Redesigning a minibinder against a DUF3168 protein

The target is a DUF3168 domain-containing protein from Methylobacterium.

Target sequence: MASRDFSDALTSAAMKALADDPGVAAIVGDRVRDYVEDKPRWPFLRLDPVTVTPWEASCWVGMEAELVIHSFVRADRSSRGVQRLNAAVVAALDEAALPLSEGNLIGLDHRGSTTGPDTAEPASWHGIIRFRALVVEVTD

Starting binder: PVKEFDKIIEEFPPSVRKKLKKLKKRFKKPEDFMLTMVYLIMEGMDDILGKLGFSKKEQKALHEMAKKHPKFFEKVHEMAKEKAAQ

This is the structural model for those sequences.
Amino acid sequence: MASRDFSDALTSAAMKALADDPGVAAIVGDRVRDYVEDKPRWPFLRLDPVTVTPWEASCWVGMEAELVIHSFVRADRSSRGVQRLNAAVVAALDEAALPLSEGNLIGLDHRGSTTGPDTAEPASWHGIIRFRALVVEVTD
Amino acid sequence: PVKEFDKIIEEFPPSVRKKLKKLKKRFKKPEDFMLTMVYLIMEGMDDILGKLGFSKKEQKALHEMAKKHPKFFEKVHEMAKEKAAQ
Repeated sequence: MASRDFSDALTSAAMKALADDPGVAAIVGDRVRDYVEDKPRWPFLRLDPVTVTPWEASCWVGMEAELVIHSFVRADRSSRGVQRLNAAVVAALDEAALPLSEGNLIGLDHRGSTTGPDTAEPASWHGIIRFRALVVEVTD
Repeated sequence: PVKEFDKIIEEFPPSVRKKLKKLKKRFKKPEDFMLTMVYLIMEGMDDILGKLGFSKKEQKALHEMAKKHPKFFEKVHEMAKEKAAQ
């Protein structure tokens, strides 16, 4: 049995969930990206490409993926602004039942968040928010 | 067999039963939930069961239920393997 990779479906569903979430949208508007912008408008979110580990089952198709969301807030003396954005991201995605274009998302769990000053931009903050996703396909 | 699995779910301790019912809602079809859960239990994929939110004690309860209903779990396990081959 060959492994299936649901990365595109997962990324698309996560971006839509973040963009549609009122708490997230109140901070970043529609600024949810899966690429590095040359001149981004702040604040914003950026998703990394997912990291995939196929299941070690001989007969069943599933994957574990790490989903990493980066948050960027600038012109803020305090880290509390980026911490509020990180909390909104966690509220939007943790244990969320996201519809995927293919596969069944059967687990989505917050794994941790870190924050720090952004070394590339003065008076700015960068968050890294990690999730674990479990996706299964059952053939019809 | 979906109806029989639904009855078996009711035999579990309340914490396991609640988690199973919550997880069932993530599946588009109840048959797929049954096939997936029986597969994970019968293949001993305890690390995945843990990641789905079942504690070590709850994982033990899942395995003990399979021993209580050996013909059912064997039948559905074979169904899951057959569907995966398609």

However plausible they look, all structures and binding effects described here are computed predictions, not measurements.

What happens on changing binder leucine 35 to glutamine? The leucine only grazes target Trp60 and Val138.

Result: The modelled interface is essentially unchanged, and the starting design remains the current lead. Gln35 brushes target Trp60 and Thr139, so there is probably little buried surface to lose.

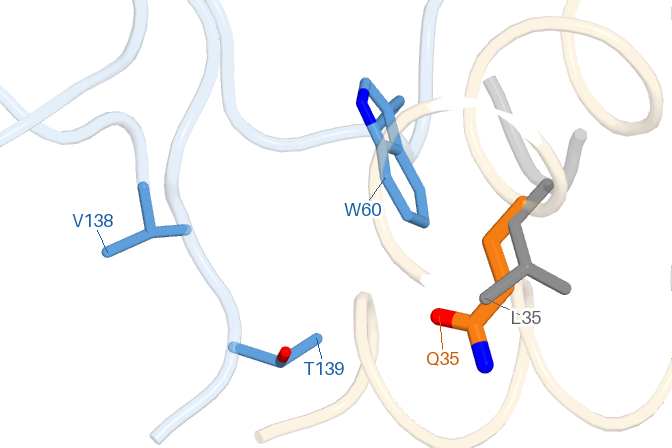
Leucine 35 (old side chain, gray) to glutamine (new, orange), with target Trp60, Val138 and Thr139 (blue). In every panel, a dashed line is a polar contact in that particular model; the text counts only contacts that most of the models share.

What about reversing a charge, lysine 51 to glutamate? The lysine forms a salt bridge with target Glu64 and also lies against the target's positive Arg132.

Result: The modelled interface deteriorates sharply, and the binder can no longer be placed reliably. Repulsion from Glu64 likely outweighs any attraction to Arg132.

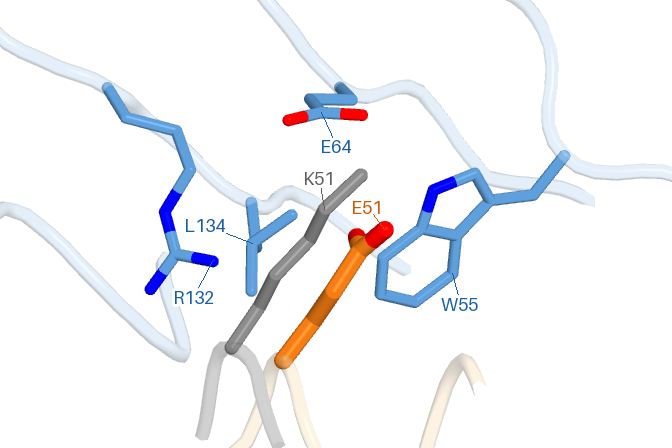
Lysine 51 to glutamate, with target Glu64 and Arg132.

How does threonine 36 to valine fare? The threonine, in the binder's third helix, rests on target Trp60.

Result: The modelled interface improves, making this the current lead. Val36 keeps that contact, while binder Lys28 and Tyr39 gain hydrogen bonds to the target backbone and binder Arg26 loses one. Trading a hydroxyl for a methyl probably suits the tryptophan ring without adding much bulk.

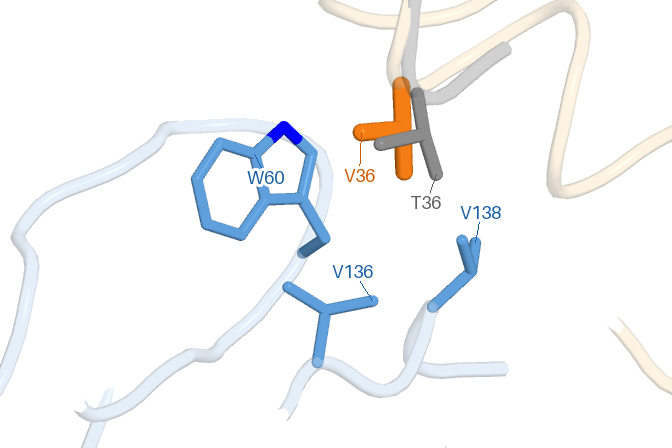
Threonine 36 to valine, near target Trp60, Val136 and Val138.

What if one step combines tyrosine 39 to glycine, leucine 40 to methionine and leucine 52 to isoleucine? Tyr39 covers the target loop from Ala57 to Trp60, hydrogen bonding to Ser58. Leu40 touches target Trp60, and Leu52 meets target Ile106 and Leu134.

Result: The modelled interface improves, and all three replacements carry forward. Met40 and Ile52 keep their predecessors' partners, while Gly39 hardly reaches the loop. Binder Phe27, Leu35 and Val36 gain contacts with target Asn104, Val138 and Val136, respectively. Removing the ring may let the binder settle closer, though this step cannot apportion credit.

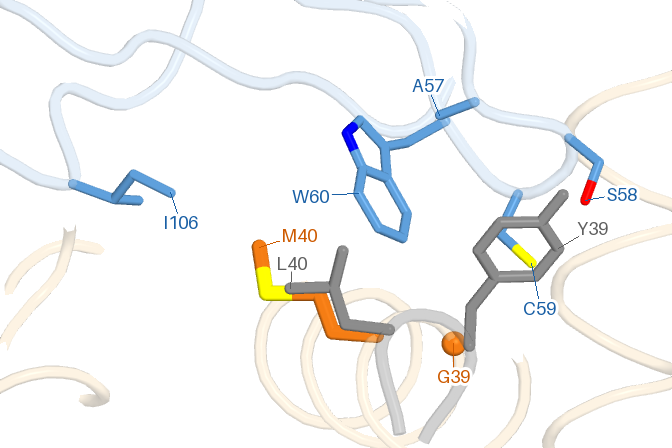
Tyrosine 39 to glycine and leucine 40 to methionine, beside target Ala57 through Trp60.

What comes of valine 36 to phenylalanine, glycine 39 to tyrosine and methionine 45 to lysine? Val36 touches target Trp60 and Val136, Gly39 skims the loop, and Met45 lies on target Ala57 and Trp60.

Result: The modelled interface deteriorates greatly. Phe36 additionally reaches target Trp55 and Ile106, and Tyr39 meets target Cys59 and Trp60, but Lys45 finds no stable partner and binder Glu43 loses the loop. The two rings may prop the surfaces apart.

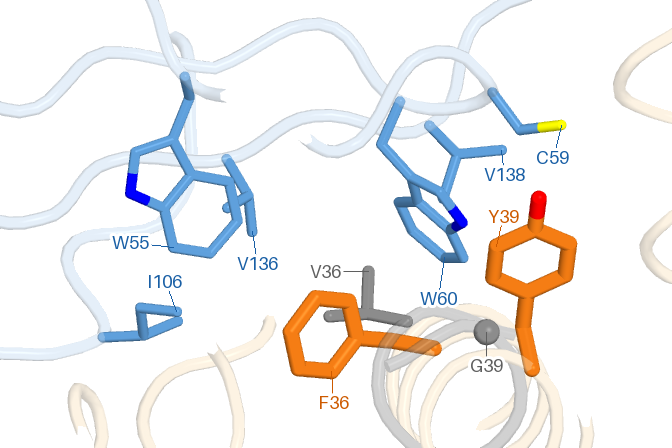
Valine 36 to phenylalanine and glycine 39 to tyrosine, with target Trp55, Cys59 and Trp60.

How about phenylalanine 27 to tyrosine, lysine 28 to glutamate and glutamate 43 to arginine? Phe27 sits on target Asn104, Ile106 and Val136. Lys28 hydrogen bonds to target Leu100 and Asn104, while Glu43 bonds to target Ser58 and touches Cys59.

Result: There is a large deterioration in the modelled interface. Tyr27 keeps its partners and Arg43 still bonds to Ser58, but Glu28 loses the Leu100 backbone. Glutamate's inability to donate a hydrogen bond to a carbonyl is one possible cause.

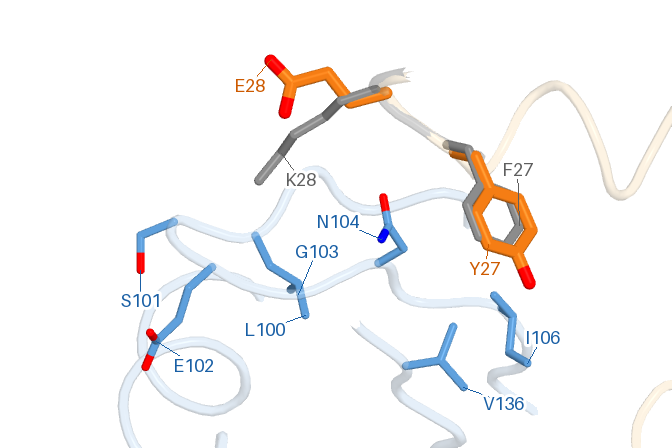
Phenylalanine 27 to tyrosine and lysine 28 to glutamate, with target Leu100, Asn104 and Ile106.

What follows from valine 36 to threonine, glycine 39 to tyrosine and methionine 45 to phenylalanine? All three original residues border target Trp60, the glycine only faintly.

Result: The modelled interface deteriorates severely. Thr36 lacks the contact with target Val136, and Phe45 the one with target Ala57. Tyr39 bonds to target Ser58 while binder Glu43 lets go, suggesting competition for the loop.

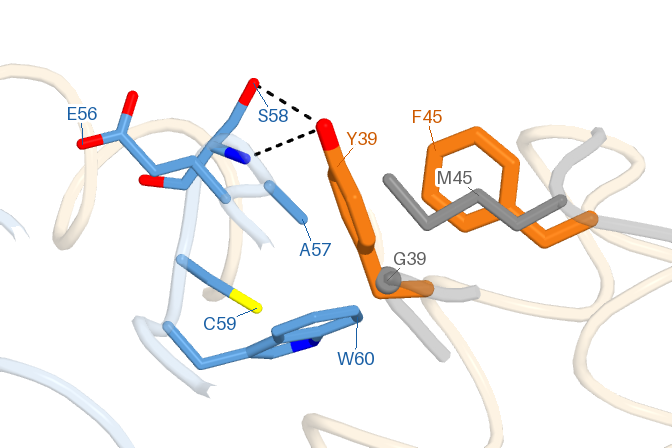
Glycine 39 to tyrosine and methionine 45 to phenylalanine, beside target Glu56 through Trp60.

What is the effect of changing alanines 80, 84 and 85 to serine? In the binder's sixth helix, the first two touch target Cys59, and the third has no regular partner.

Result: The modelled interface holds level, and the current lead stays. Ser80 retains Cys59 and Ser84 bonds to the backbone of target Ser58, perhaps merely replacing a bond to water.

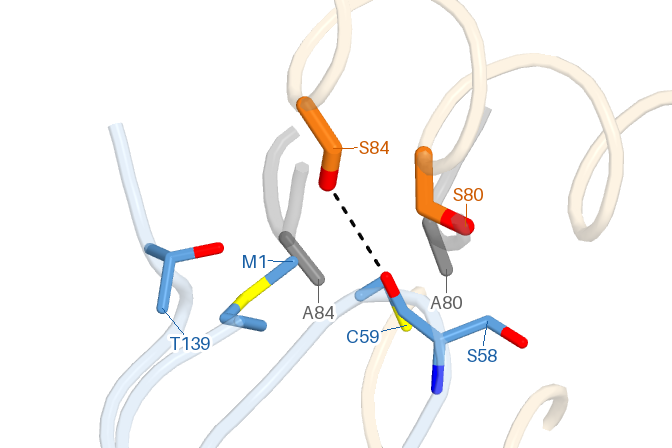
Alanines 80 and 84 to serine near target Ser58 and Cys59, with the old binder overlaid on the new pose.

How do phenylalanine 27 to valine and aspartate 32 to isoleucine fare? Phe27 spans target Asn104, Ile106 and Val136, and Asp32 leans on target Val138.

Result: The modelled interface deteriorates. Ile32 keeps Val138, but Val27 reaches only Asn104, and binder Lys83 loses its salt bridge to target Asp140. Valine is probably too short to cover the hydrophobic patch.

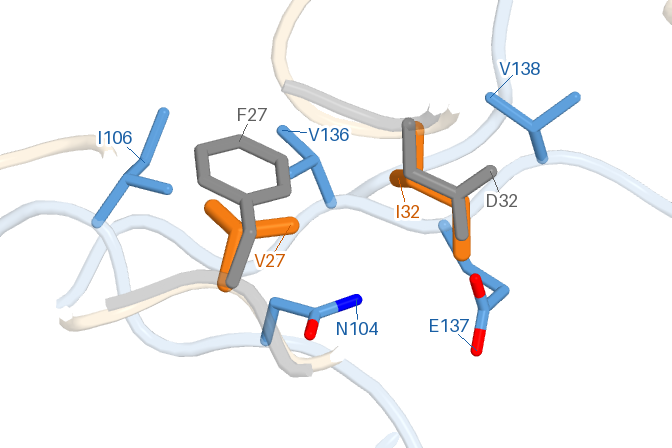
Phenylalanine 27 to valine and aspartate 32 to isoleucine, with target Asn104, Ile106 and Val138.

What does glutamate 4 to arginine do? This residue in the binder's first helix makes no lasting target contact.

Result: The modelled interface is much the same, and the replacement is not kept. Arg4 also seems too distant to matter.

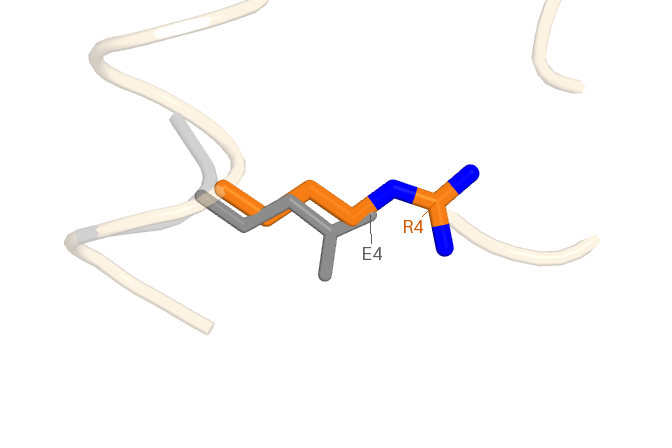
Glutamate 4 to arginine, with no target residue close enough to draw.

What about methionine 40 to isoleucine, alanine 85 to phenylalanine and glutamine 86 to asparagine? Met40 rests on target Trp60, Ala85 has no stable partner, and Gln86 grazes target Asp140.

Result: The modelled interface deteriorates. The new residues repeat that pattern, but binder Glu43 loses target Cys59 and binder Lys83 loses Asp140. Branched isoleucine may fit less well than flexible methionine, though the contacts do not settle it.

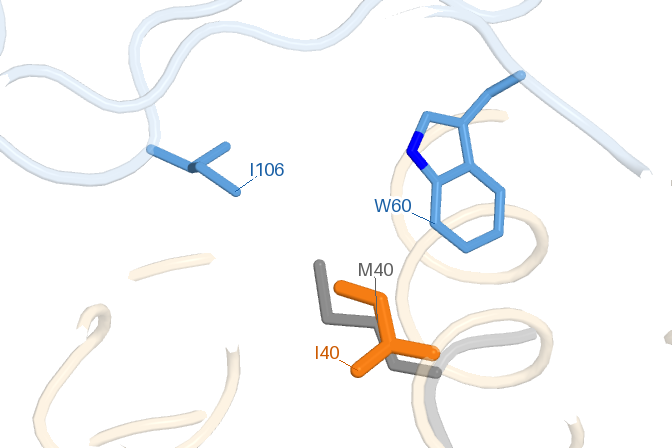
Methionine 40 to isoleucine, with target Trp60 and Ile106.

How does the binder take alanine 80 to tryptophan? The alanine touches target Cys59.

Result: With this replacement the modelled interface deteriorates. Trp80 adds target Trp60, but binder Glu43 loses target Ser58 and Cys59, suggesting that the large ring crowds the loop.

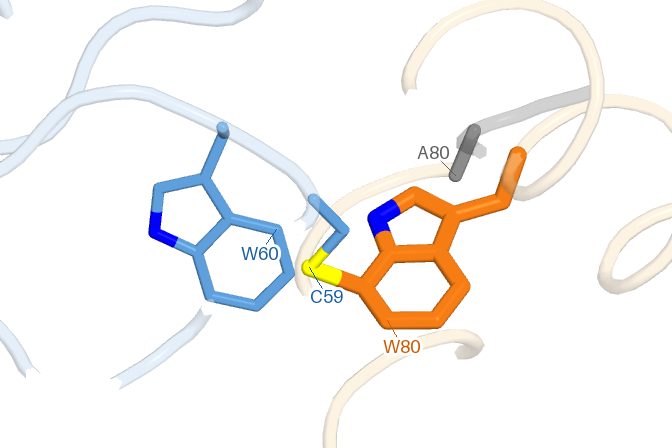
Alanine 80 to tryptophan, with target Cys59 and Trp60.

What happens with phenylalanine 27 to tyrosine and phenylalanine 33 to histidine? Phe27 covers target Asn104, Ile106 and Val136, while Phe33 has no consistent target contact.

Result: The modelled interface improves, and both join the current lead. Tyr27 keeps the same partners and His33 gains none. Binder Arg26 now lies against target Leu105, and the backbone of binder Lys51 bonds to target Arg132. A small shift in seating is plausible, but either replacement could be responsible.

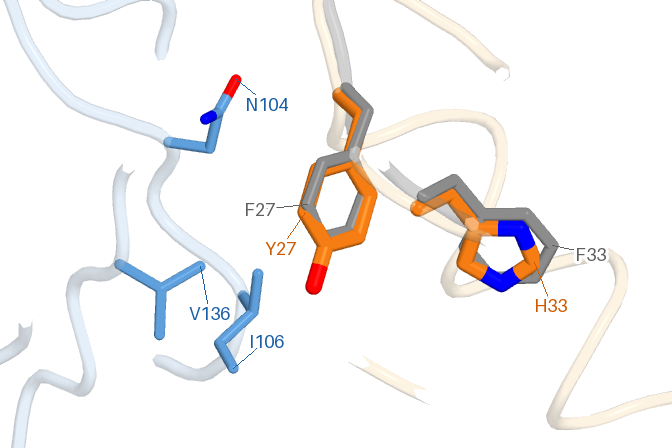
Phenylalanine 27 to tyrosine and phenylalanine 33 to histidine, with target Asn104, Ile106 and Val136.

What of lysine 28 to tyrosine? The lysine bonds to the target backbone at Leu100 and Gly103, and through its own backbone to target Asn104.

Result: The modelled interface deteriorates. Tyr28 keeps Leu100 and Asn104 but loses Gly103, probably because a hydroxyl cannot bridge carbonyls as lysine's ammonium group can.

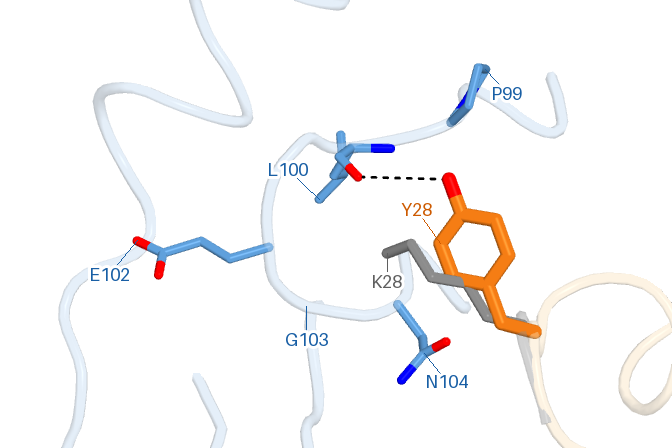
Lysine 28 to tyrosine, with target Leu100, Gly103 and Asn104.

How do aspartate 32 to tryptophan, methionine 40 to valine and lysine 81 to glutamine combine? Asp32 touches target Val138, Met40 touches target Trp60, and Lys81 skims target Ser58 and Cys59.

Result: The modelled interface deteriorates steeply. Each new residue keeps those partners, but binder Leu35 loses Val138, and binder Arg26 and Lys51 lose hydrogen bonds. Bulk at 32 or shorter reach at 40 may unseat the binder.

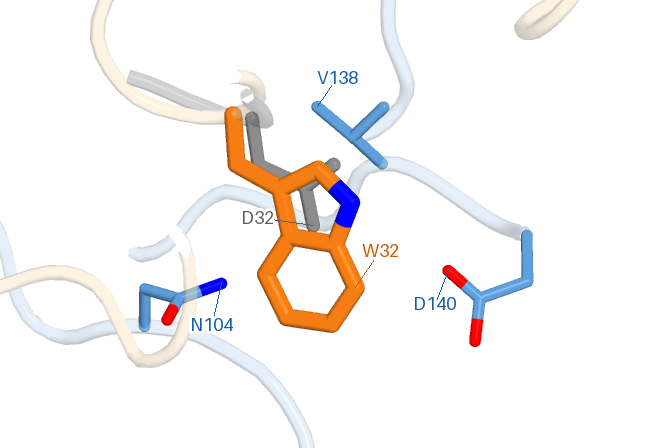
Aspartate 32 to tryptophan, with target Asn104, Val138 and Asp140.

What does glycine 39 to tyrosine do alone? The glycine scarcely meets target Cys59 and Trp60.

Result: The modelled interface deteriorates sharply. Tyr39 presses on both, while binder Leu35 loses target Val138 and binder Arg26 trades bonds to target Ala96 and Leu105 for one to Ile106. The ring apparently shifts the binder, and likely contributes to the earlier setbacks that include it.

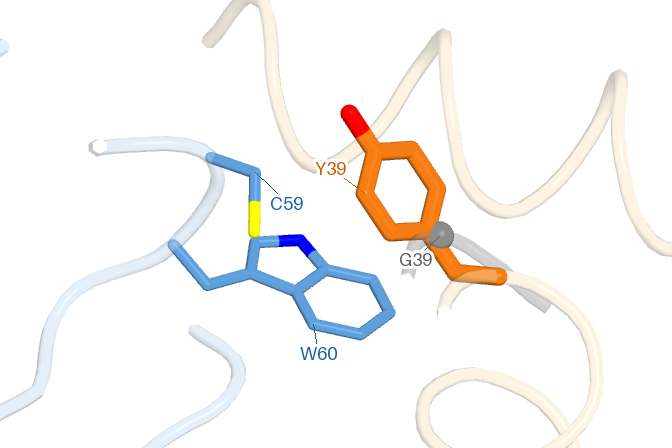
Glycine 39 to tyrosine, with target Cys59 and Trp60.

What comes of serine 15 to glutamate, methionine 45 to lysine and alanine 80 to leucine? Ser15 has no regular target partner, Met45 lies on target Ala57 and Trp60, and Ala80 now just brushes target Cys59.

Result: The modelled interface stays about even, so the current lead stands. Glu15 remains unengaged, Lys45 bonds to the backbone of target Glu56, and Leu80 reaches target Cys59, Trp60 and Val138. Packing lost at binder Leu23, Val36 and Ile52 may cancel those gains.

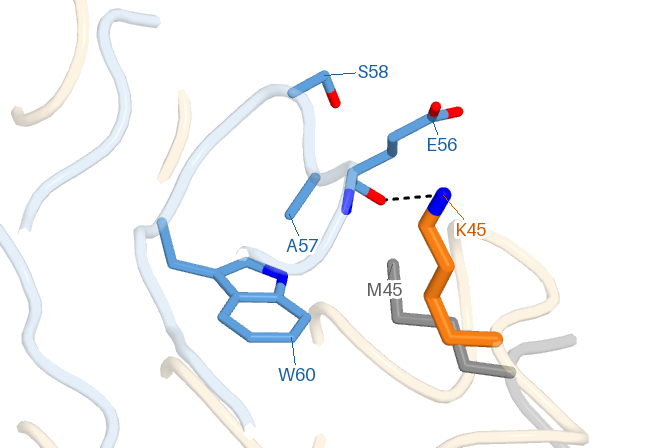
Methionine 45 to lysine, with target Glu56, Ala57 and Trp60.

The best design overall carries Tyr27, His33, Val36, Gly39, Met40 and Ile52. Its modelled interface is confidently predicted and greatly improved over the start.

Final binder: PVKEFDKIIEEFPPSVRKKLKKLKKRYKKPEDHMLVMVGMIMEGMDDILGKIGFSKKEQKALHEMAKKHPKFFEKVHEMAKEKAAQ

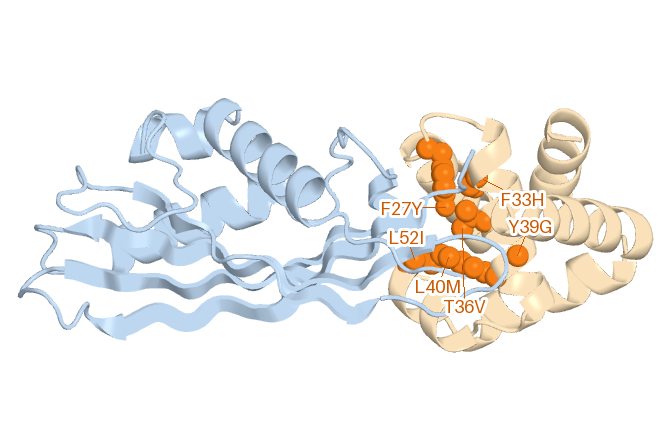
The final complex, with the target pale blue, the binder pale orange and changed side chains as orange spheres.

Against this target, the predictions favor modest hydrophobic side chains around target Trp60: binder Val36, Met40 and Met45, with Gly39 leaving room for the loop. On the target strands bearing Ile106, Leu134 and Val136, they favor an aromatic ring at binder position 27, accompanied by aliphatic Leu23 and Ile52. Polar anchors complete the site, notably binder Lys51 opposite target Glu64, binder Lys28 and Arg26 on the target backbone, and probably binder Glu43 at target Ser58.

The predictions disfavor glutamate at binder position 51, tyrosine at 28 or 39, and tryptophan at 80. Large rings at 32 or 36 and branched isoleucine or valine at 40 also look risky, though they appear only in combinations. Here, a bigger side chain often gains local contacts at the expense of others across the interface.